Client: The target is bacterial 7,8-dihydroneopterin aldolase, with this sequence: MGVIRIHNMSFFGYHGVSQAEKEIGKRYTVDIELAYDTRKASVSDDLRDTINYEDVYRAVGELVTRNTFHLTETLAERIAQAVFETFEPVGLRVKVRKNNPPFPGNLDYIEIETTRGEI

The starting binder is a nanobody, with this sequence: EVQLQASGGGLVQAGGSLRLSCAASGSDFLLAAMAWYRQSPGKERELVAKSTPARNTVADSVKGRFTISNDAAKNTVDLQMNSLKPEDTAVYYCNARVFPLRTTDTDSIDVWGQGTQVTVSS

Consultant: Every structure and outcome we discuss is a prediction from a structural model, plausible but unconfirmed by measurement.

Client: True or false: the binder change F99W, numbered straight along the chain rather than by an antibody scheme, boosts predicted affinity for the target.

Consultant: False; predicted affinity stays about level. The binder's Phe99, in the CDR3 loop, rests against Gln81, Ala82 and Glu85 on a target helix. Tryptophan keeps those neighbours and also reaches the target's Arg78, while the binder's Arg55 stops leaning on the target's Glu88. There seems to be room for a larger ring but no net reward for it. The starting design remains the current lead.

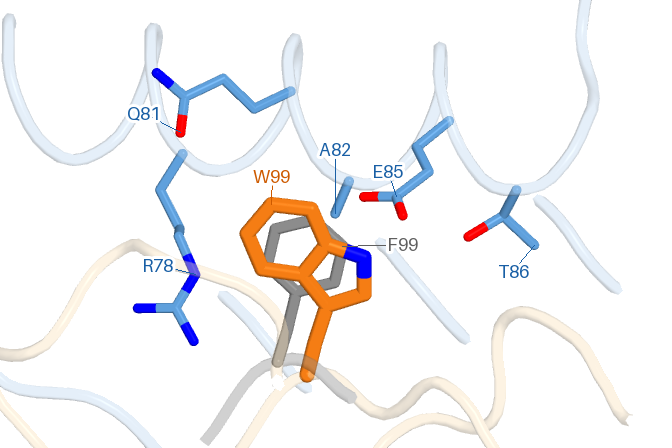
F99W is shown beside the target's Arg78, Gln81, Ala82 and Glu85, with the old side chain gray, the new one orange and target residues blue. The close-ups each come from a single predicted structure, whose polar contacts are dashed; some don't hold up in repeat predictions, and the text doesn't count them.

Client: Tell me whether L30F together with F99Y raises, lowers or preserves predicted binding.

Consultant: It lowers it, in the model. The binder's Leu30, in CDR1, sits on a hydrophobic patch formed by the target's Ala59 and Leu63, and its Phe99 lies by the target's Ala82. The mutant has no reliable placement, so I cannot describe its new contacts. A rigid ring may fit poorly at position 30, or the added hydroxyl may be unwelcome at 99, but the two effects cannot be separated.

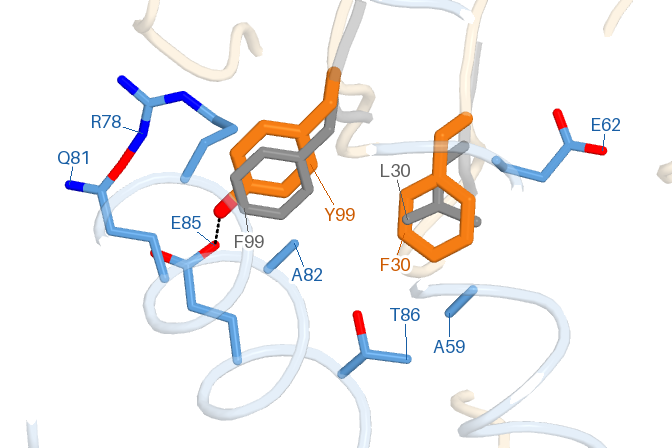
L30F and F99Y are shown with the target's Ala59, Glu62, Gln81, Ala82 and Glu85.

Client: Should the R55K mutant be considered a downgrade from the current lead?

Consultant: Yes, a predicted downgrade. The binder's Arg55, in CDR2, lies against Glu88 in a target loop and forms a salt bridge with it. Lysine keeps the positive charge, yet the modelled complex becomes uncertain. My inference is that charge alone is insufficient, and that arginine's flat, forked tip suits this carboxylate better.

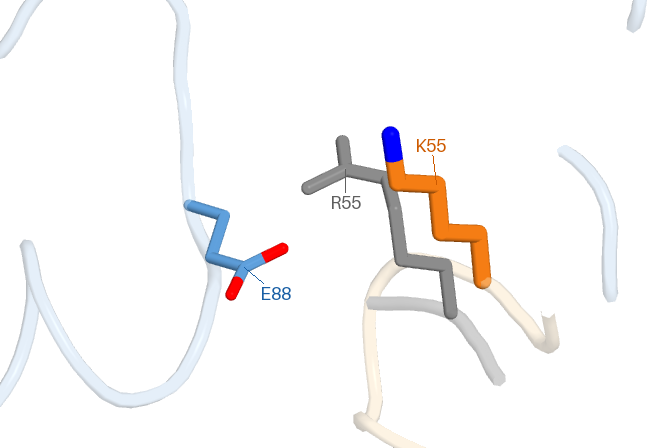
R55K is shown with the target's Glu88.

Client: Is the binder expected to be worse than the current lead after F99L and T106V?

Consultant: Yes, it is expected to bind worse. Both changes are in CDR3, where Phe99 covers part of the target helix and Thr106 only grazes the target's Arg78 and Gln81. Neither replacement can be placed with confidence. Losing the broad aromatic face is a plausible cause, but valine also removes threonine's hydroxyl, and either change could be responsible.

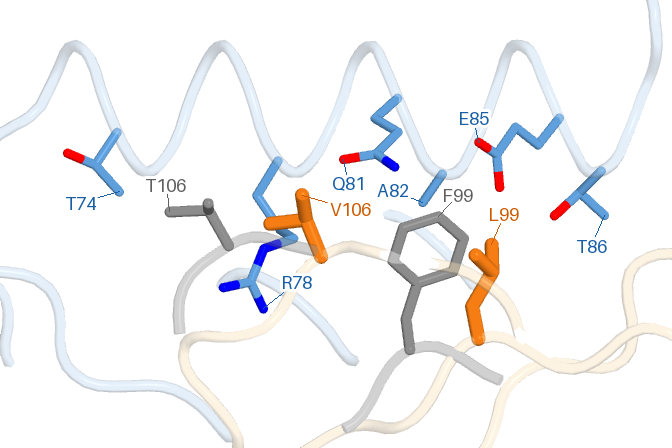
F99L and T106V are shown with the target's Arg78, Gln81, Ala82 and Glu85.

Client: True or false: D107E boosts modelled affinity.

Consultant: False; modelled affinity is essentially unchanged. The binder's Asp107, in CDR3, only brushes the target's Arg78 and Gln81. Glutamate carries the same charge on a longer arm and makes equally faint contact, so the extra reach apparently adds nothing. Asp107 stays.

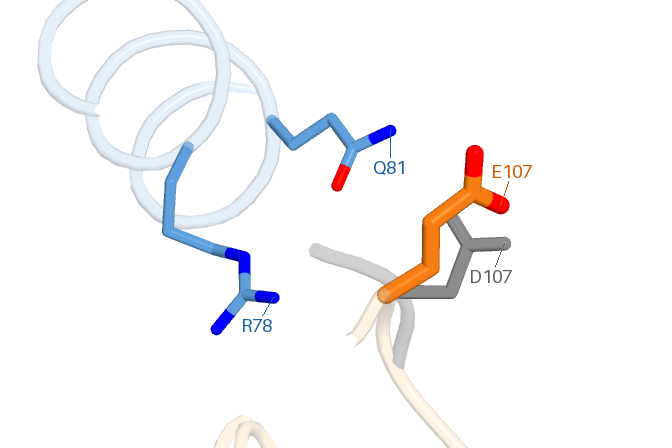
D107E is shown with the target's Arg78 and Gln81.

Client: Does L101Y raise, lower or preserve predicted binding?

Consultant: It raises predicted binding by a wide margin. The binder's Leu101, in CDR3, contacts the target's Glu62, Leu63 and Arg66, where a helix gives way to a loop. Tyrosine lies against Glu62, Arg66 and Asn67. Next door, the binder's Arg102 loses a backbone hydrogen bond with the target's Arg66, but these two positive residues also stop crowding each other. A broad ring probably covers the long target side chains better than leucine does, and reduced repulsion may help. This mutant becomes the current lead.

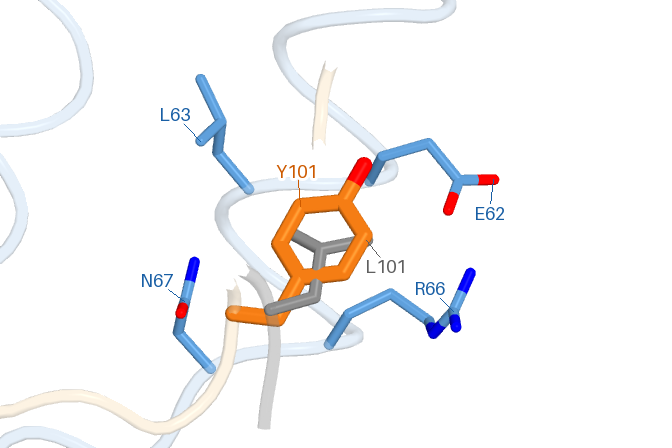
L101Y is shown with the target's Glu62, Leu63, Arg66 and Asn67.

Client: I would like to know whether adding S108P counts as a downgrade.

Consultant: No, a predicted upgrade. The binder's Ser108, in CDR3, hydrogen-bonds to the target's Glu85. Proline gives up that bond and settles against the target's Gln81. An exposed hydrogen bond competes with water and can be worth little, so nonpolar contact may be the better bargain here. The current lead now carries L101Y and S108P.

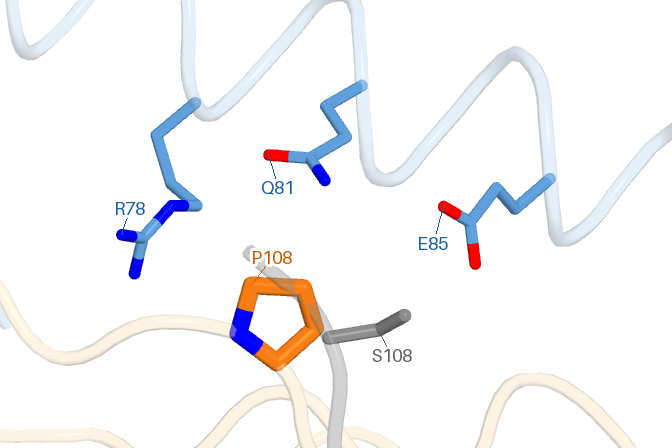
S108P is shown with the target's Arg78, Gln81 and Glu85.

Client: Does the model make it a worse binder after Y101Q?

Consultant: Yes, it is predicted to bind far worse. In the current lead, the binder's Tyr101 spreads over the target's Glu62, Leu63 and Arg66. With glutamine, no dependable arrangement emerges. Glutamine can form hydrogen bonds but is flexible and has no ring, which suggests that tyrosine's value lies in its flat, largely nonpolar surface.

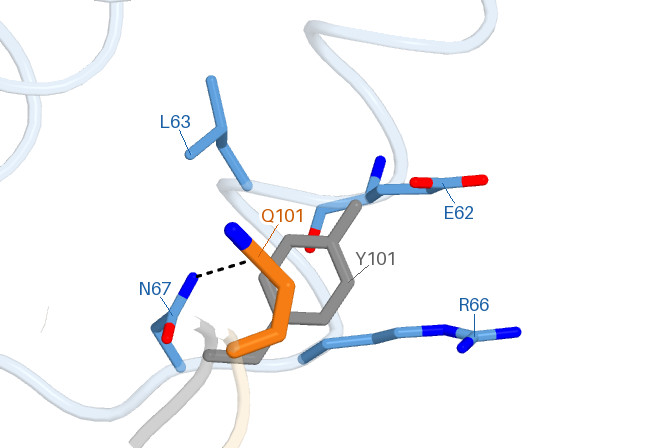
Y101Q is shown with the target's Glu62, Leu63, Arg66 and Asn67.

Client: True or false: D105S boosts the computed affinity.

Consultant: False; computed affinity holds about steady. The binder's Asp105, in CDR3, rests on Phe69 in a target loop, whereas the smaller serine only skims Phe69 and Arg78. Neither that contact nor the negative charge appears to contribute much. The current lead keeps Asp105.

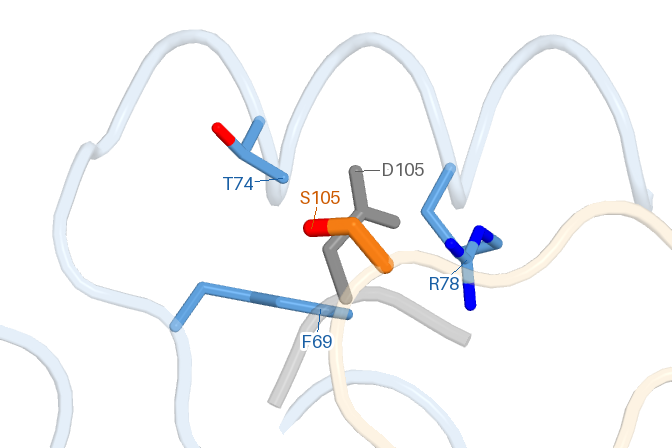
D105S is shown with the target's Phe69, Thr74 and Arg78.

Client: Tell me whether P108V raises, lowers or preserves modelled binding.

Consultant: It roughly preserves it, by prediction. Valine at binder position 108 leans on the target's Gln81 just as proline does. This suggests that a compact nonpolar side chain matters more here than proline's special restraint on the backbone. With no clear gain, Pro108 stays.

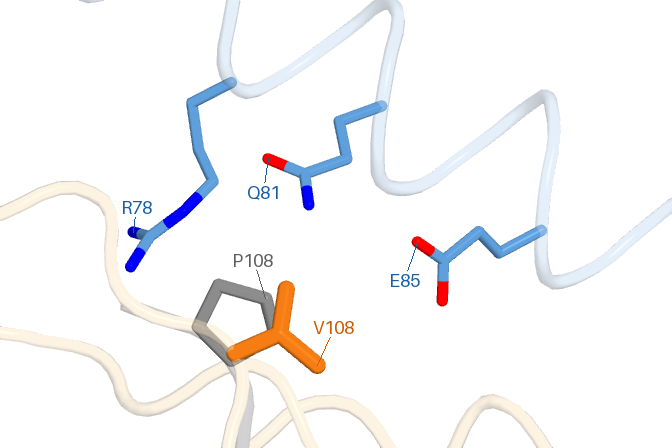
P108V is shown with the target's Arg78, Gln81 and Glu85.

Client: Should T106Y combined with P108S be considered a downgrade from the current lead?

Consultant: Yes, the model has it as a downgrade. The binder's Thr106 now hydrogen-bonds through its backbone to the target's Arg78, and tyrosine keeps that bond. Serine at 108 trades the contact with the target's Gln81 for its old hydrogen bond to Glu85. Since this undoes an earlier gain, it is the likelier cause, though the effect of T106Y alone is unknown.

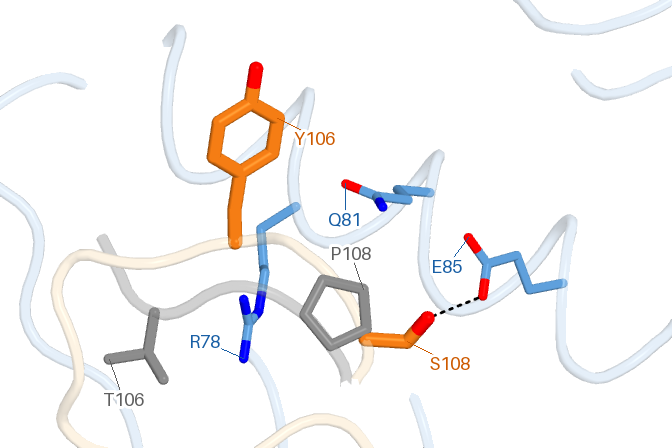
T106Y and P108S are shown with the target's Arg78, Gln81 and Glu85, with the old binder laid onto the new pose.

Client: Is the binder predicted to be worse after D28W?

Consultant: Yes, predicted binding is much worse. The binder's Asp28, in CDR1, forms a salt bridge with the target's Arg66. Tryptophan has no charge to offer and, for all its size, hardly reaches that arginine. The charge pair looks like an anchor that bulk cannot replace.

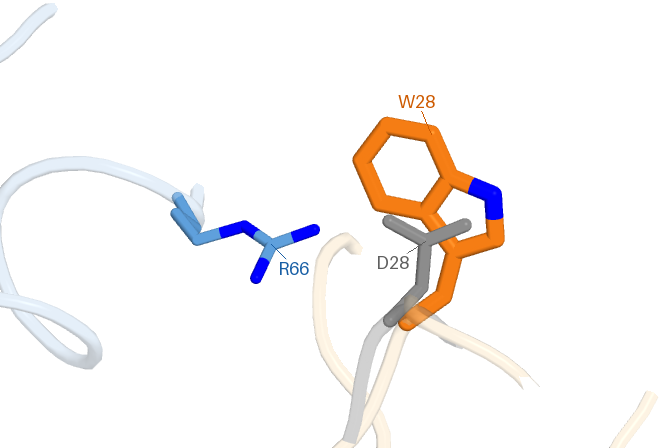
D28W is shown with the target's Arg66.

Client: True or false: Y101D boosts expected affinity.

Consultant: False; expected affinity falls sharply. The binder loses the ring covering the target's Glu62, Leu63 and Arg66, and the mutant's position on the target is unresolved. Aspartate could in principle pair with Arg66, but it is short and would bring negative charge near Glu62. As with glutamine, the missing ring is the simplest explanation.

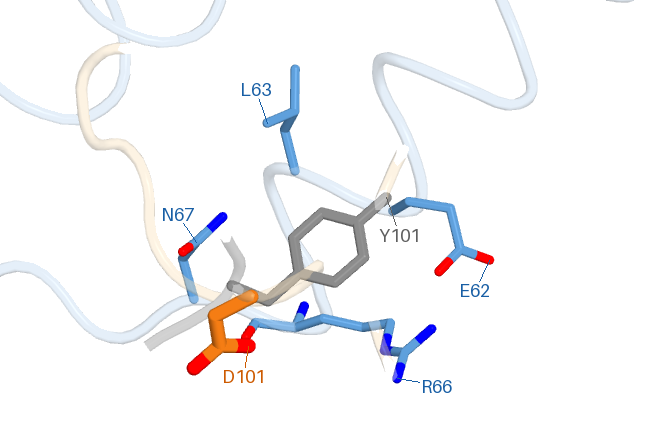
Y101D is shown with the target's Glu62, Leu63, Arg66 and Asn67, with the mutant laid onto the earlier design's pose.

Client: Does L30S raise, lower or preserve computed binding?

Consultant: It lowers computed binding greatly. In the current lead, the binder's Leu30 nestles against Ala59 on a target helix. Serine is small and polar, and the model finds no convincing fit for this mutant. I infer that the patch needs hydrophobic cover, even though leucine's contact looks modest.

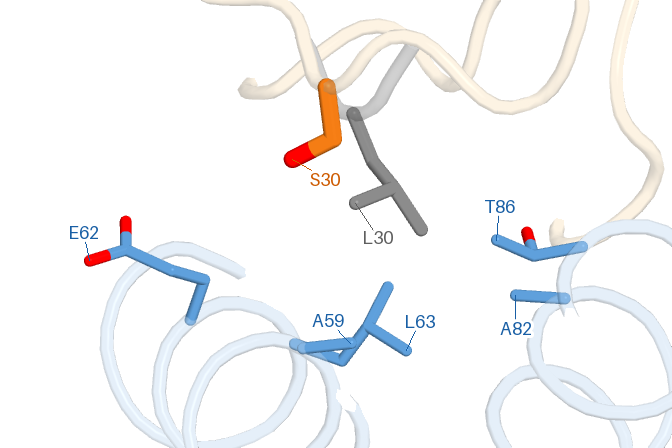
L30S is shown with the target's Ala59, Glu62 and Leu63, with the mutant laid onto the earlier design's pose.

Client: I would like to know whether the mutant with T52A and D105S is a downgrade.

Consultant: Yes, a predicted downgrade. The binder's Thr52, in CDR2, touches the target's Glu88 and hydrogen-bonds to it, while its Asp105 meets the target's Phe69. Neither replacement holds a consistent contact. The binder's Lys50 gains a salt bridge with Glu88, but its Arg55 no longer rests on that residue. D105S alone makes little difference to this same lead, so losing threonine probably does the damage, although a joint effect is possible.

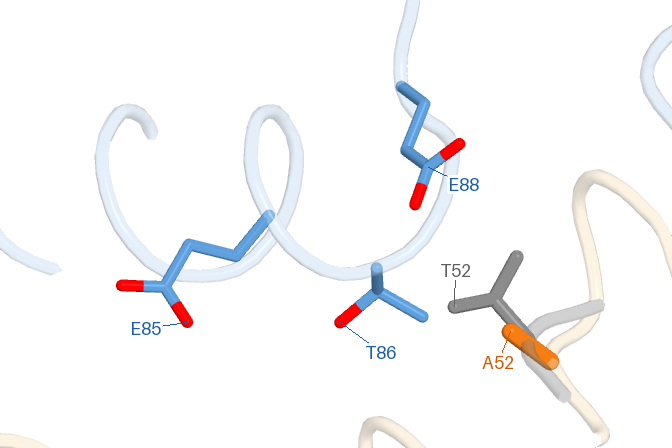
T52A is shown with the target's Glu85, Thr86 and Glu88.

Client: Is the binder expected to be worse than the current lead after P53K and Y101F?

Consultant: No, it is expected to bind better. The binder's Pro53, in CDR2, sits against the target's Thr86 and Phe87. Lysine keeps those contacts, forms a salt bridge with the target's Asp55, and adds a backbone-to-backbone hydrogen bond with Thr86, perhaps using the amide hydrogen that proline lacks. At 101, phenylalanine covers the target's Glu62, Leu63 and Arg66 as tyrosine does, so those contacts do not need the hydroxyl. The new bonds arise at 53, but neither change appears alone, so the gain belongs to the pair. Both join the current lead.

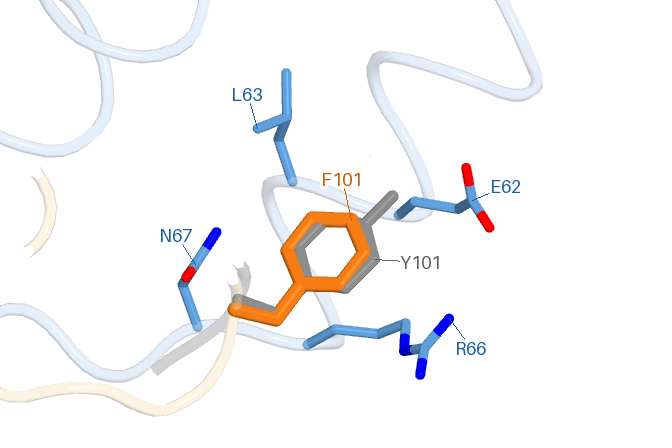
Y101F is shown with the target's Glu62, Leu63, Arg66 and Asn67.

Client: Which design comes out best overall?

Consultant: The one carrying P53K, L101F and S108P relative to the start. It is predicted to bind far better than the starting nanobody, with a confidently modelled interface. Its sequence is: EVQLQASGGGLVQAGGSLRLSCAASGSDFLLAAMAWYRQSPGKERELVAKSTKARNTVADSVKGRFTISNDAAKNTVDLQMNSLKPEDTAVYYCNARVFPFRTTDTDPIDVWGQGTQVTVSS

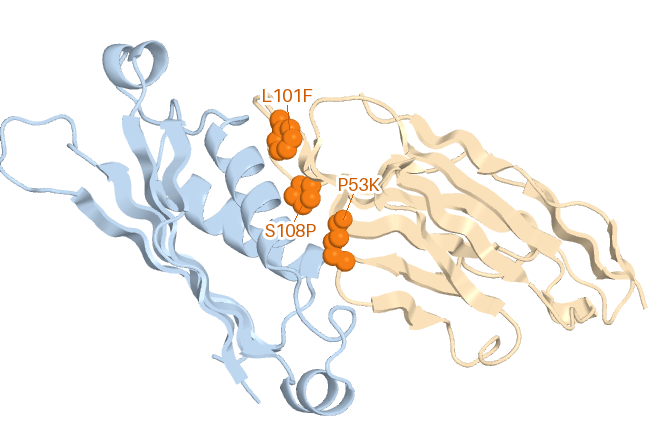
The whole final complex is shown with the target pale blue, the binder pale orange and the side chains that differ from the start as orange spheres.

Client: What does this target want from a binder?

Consultant: The predictions favor nonpolar cover for its helices. Binder position 101 does best with an aromatic ring over the target's Glu62, Leu63 and Arg66. Position 99 accepts phenylalanine or tryptophan near the target's Ala82, position 30 suits leucine against its Ala59, and position 108 suits proline or valine against its Gln81.

Around those contacts, they favor matched polar partners: the binder's Asp28 for the target's Arg66, and the binder's Thr52 and Arg55 for the target's Glu88. Lysine at 53, reaching the target's Asp55, is favored in company with Phe101. The best model also pairs the binder's Arg97 and Asp107 with the target's Glu85 and Arg78 respectively, though no mutant removes those charges.

They argue against glutamine or aspartate at 101, serine at 30 or 108, tryptophan at 28 and lysine at 55, and probably against alanine at 52. Phenylalanine at 30 and leucine or tyrosine at 99 remain suspect, since each loses ground only alongside another change.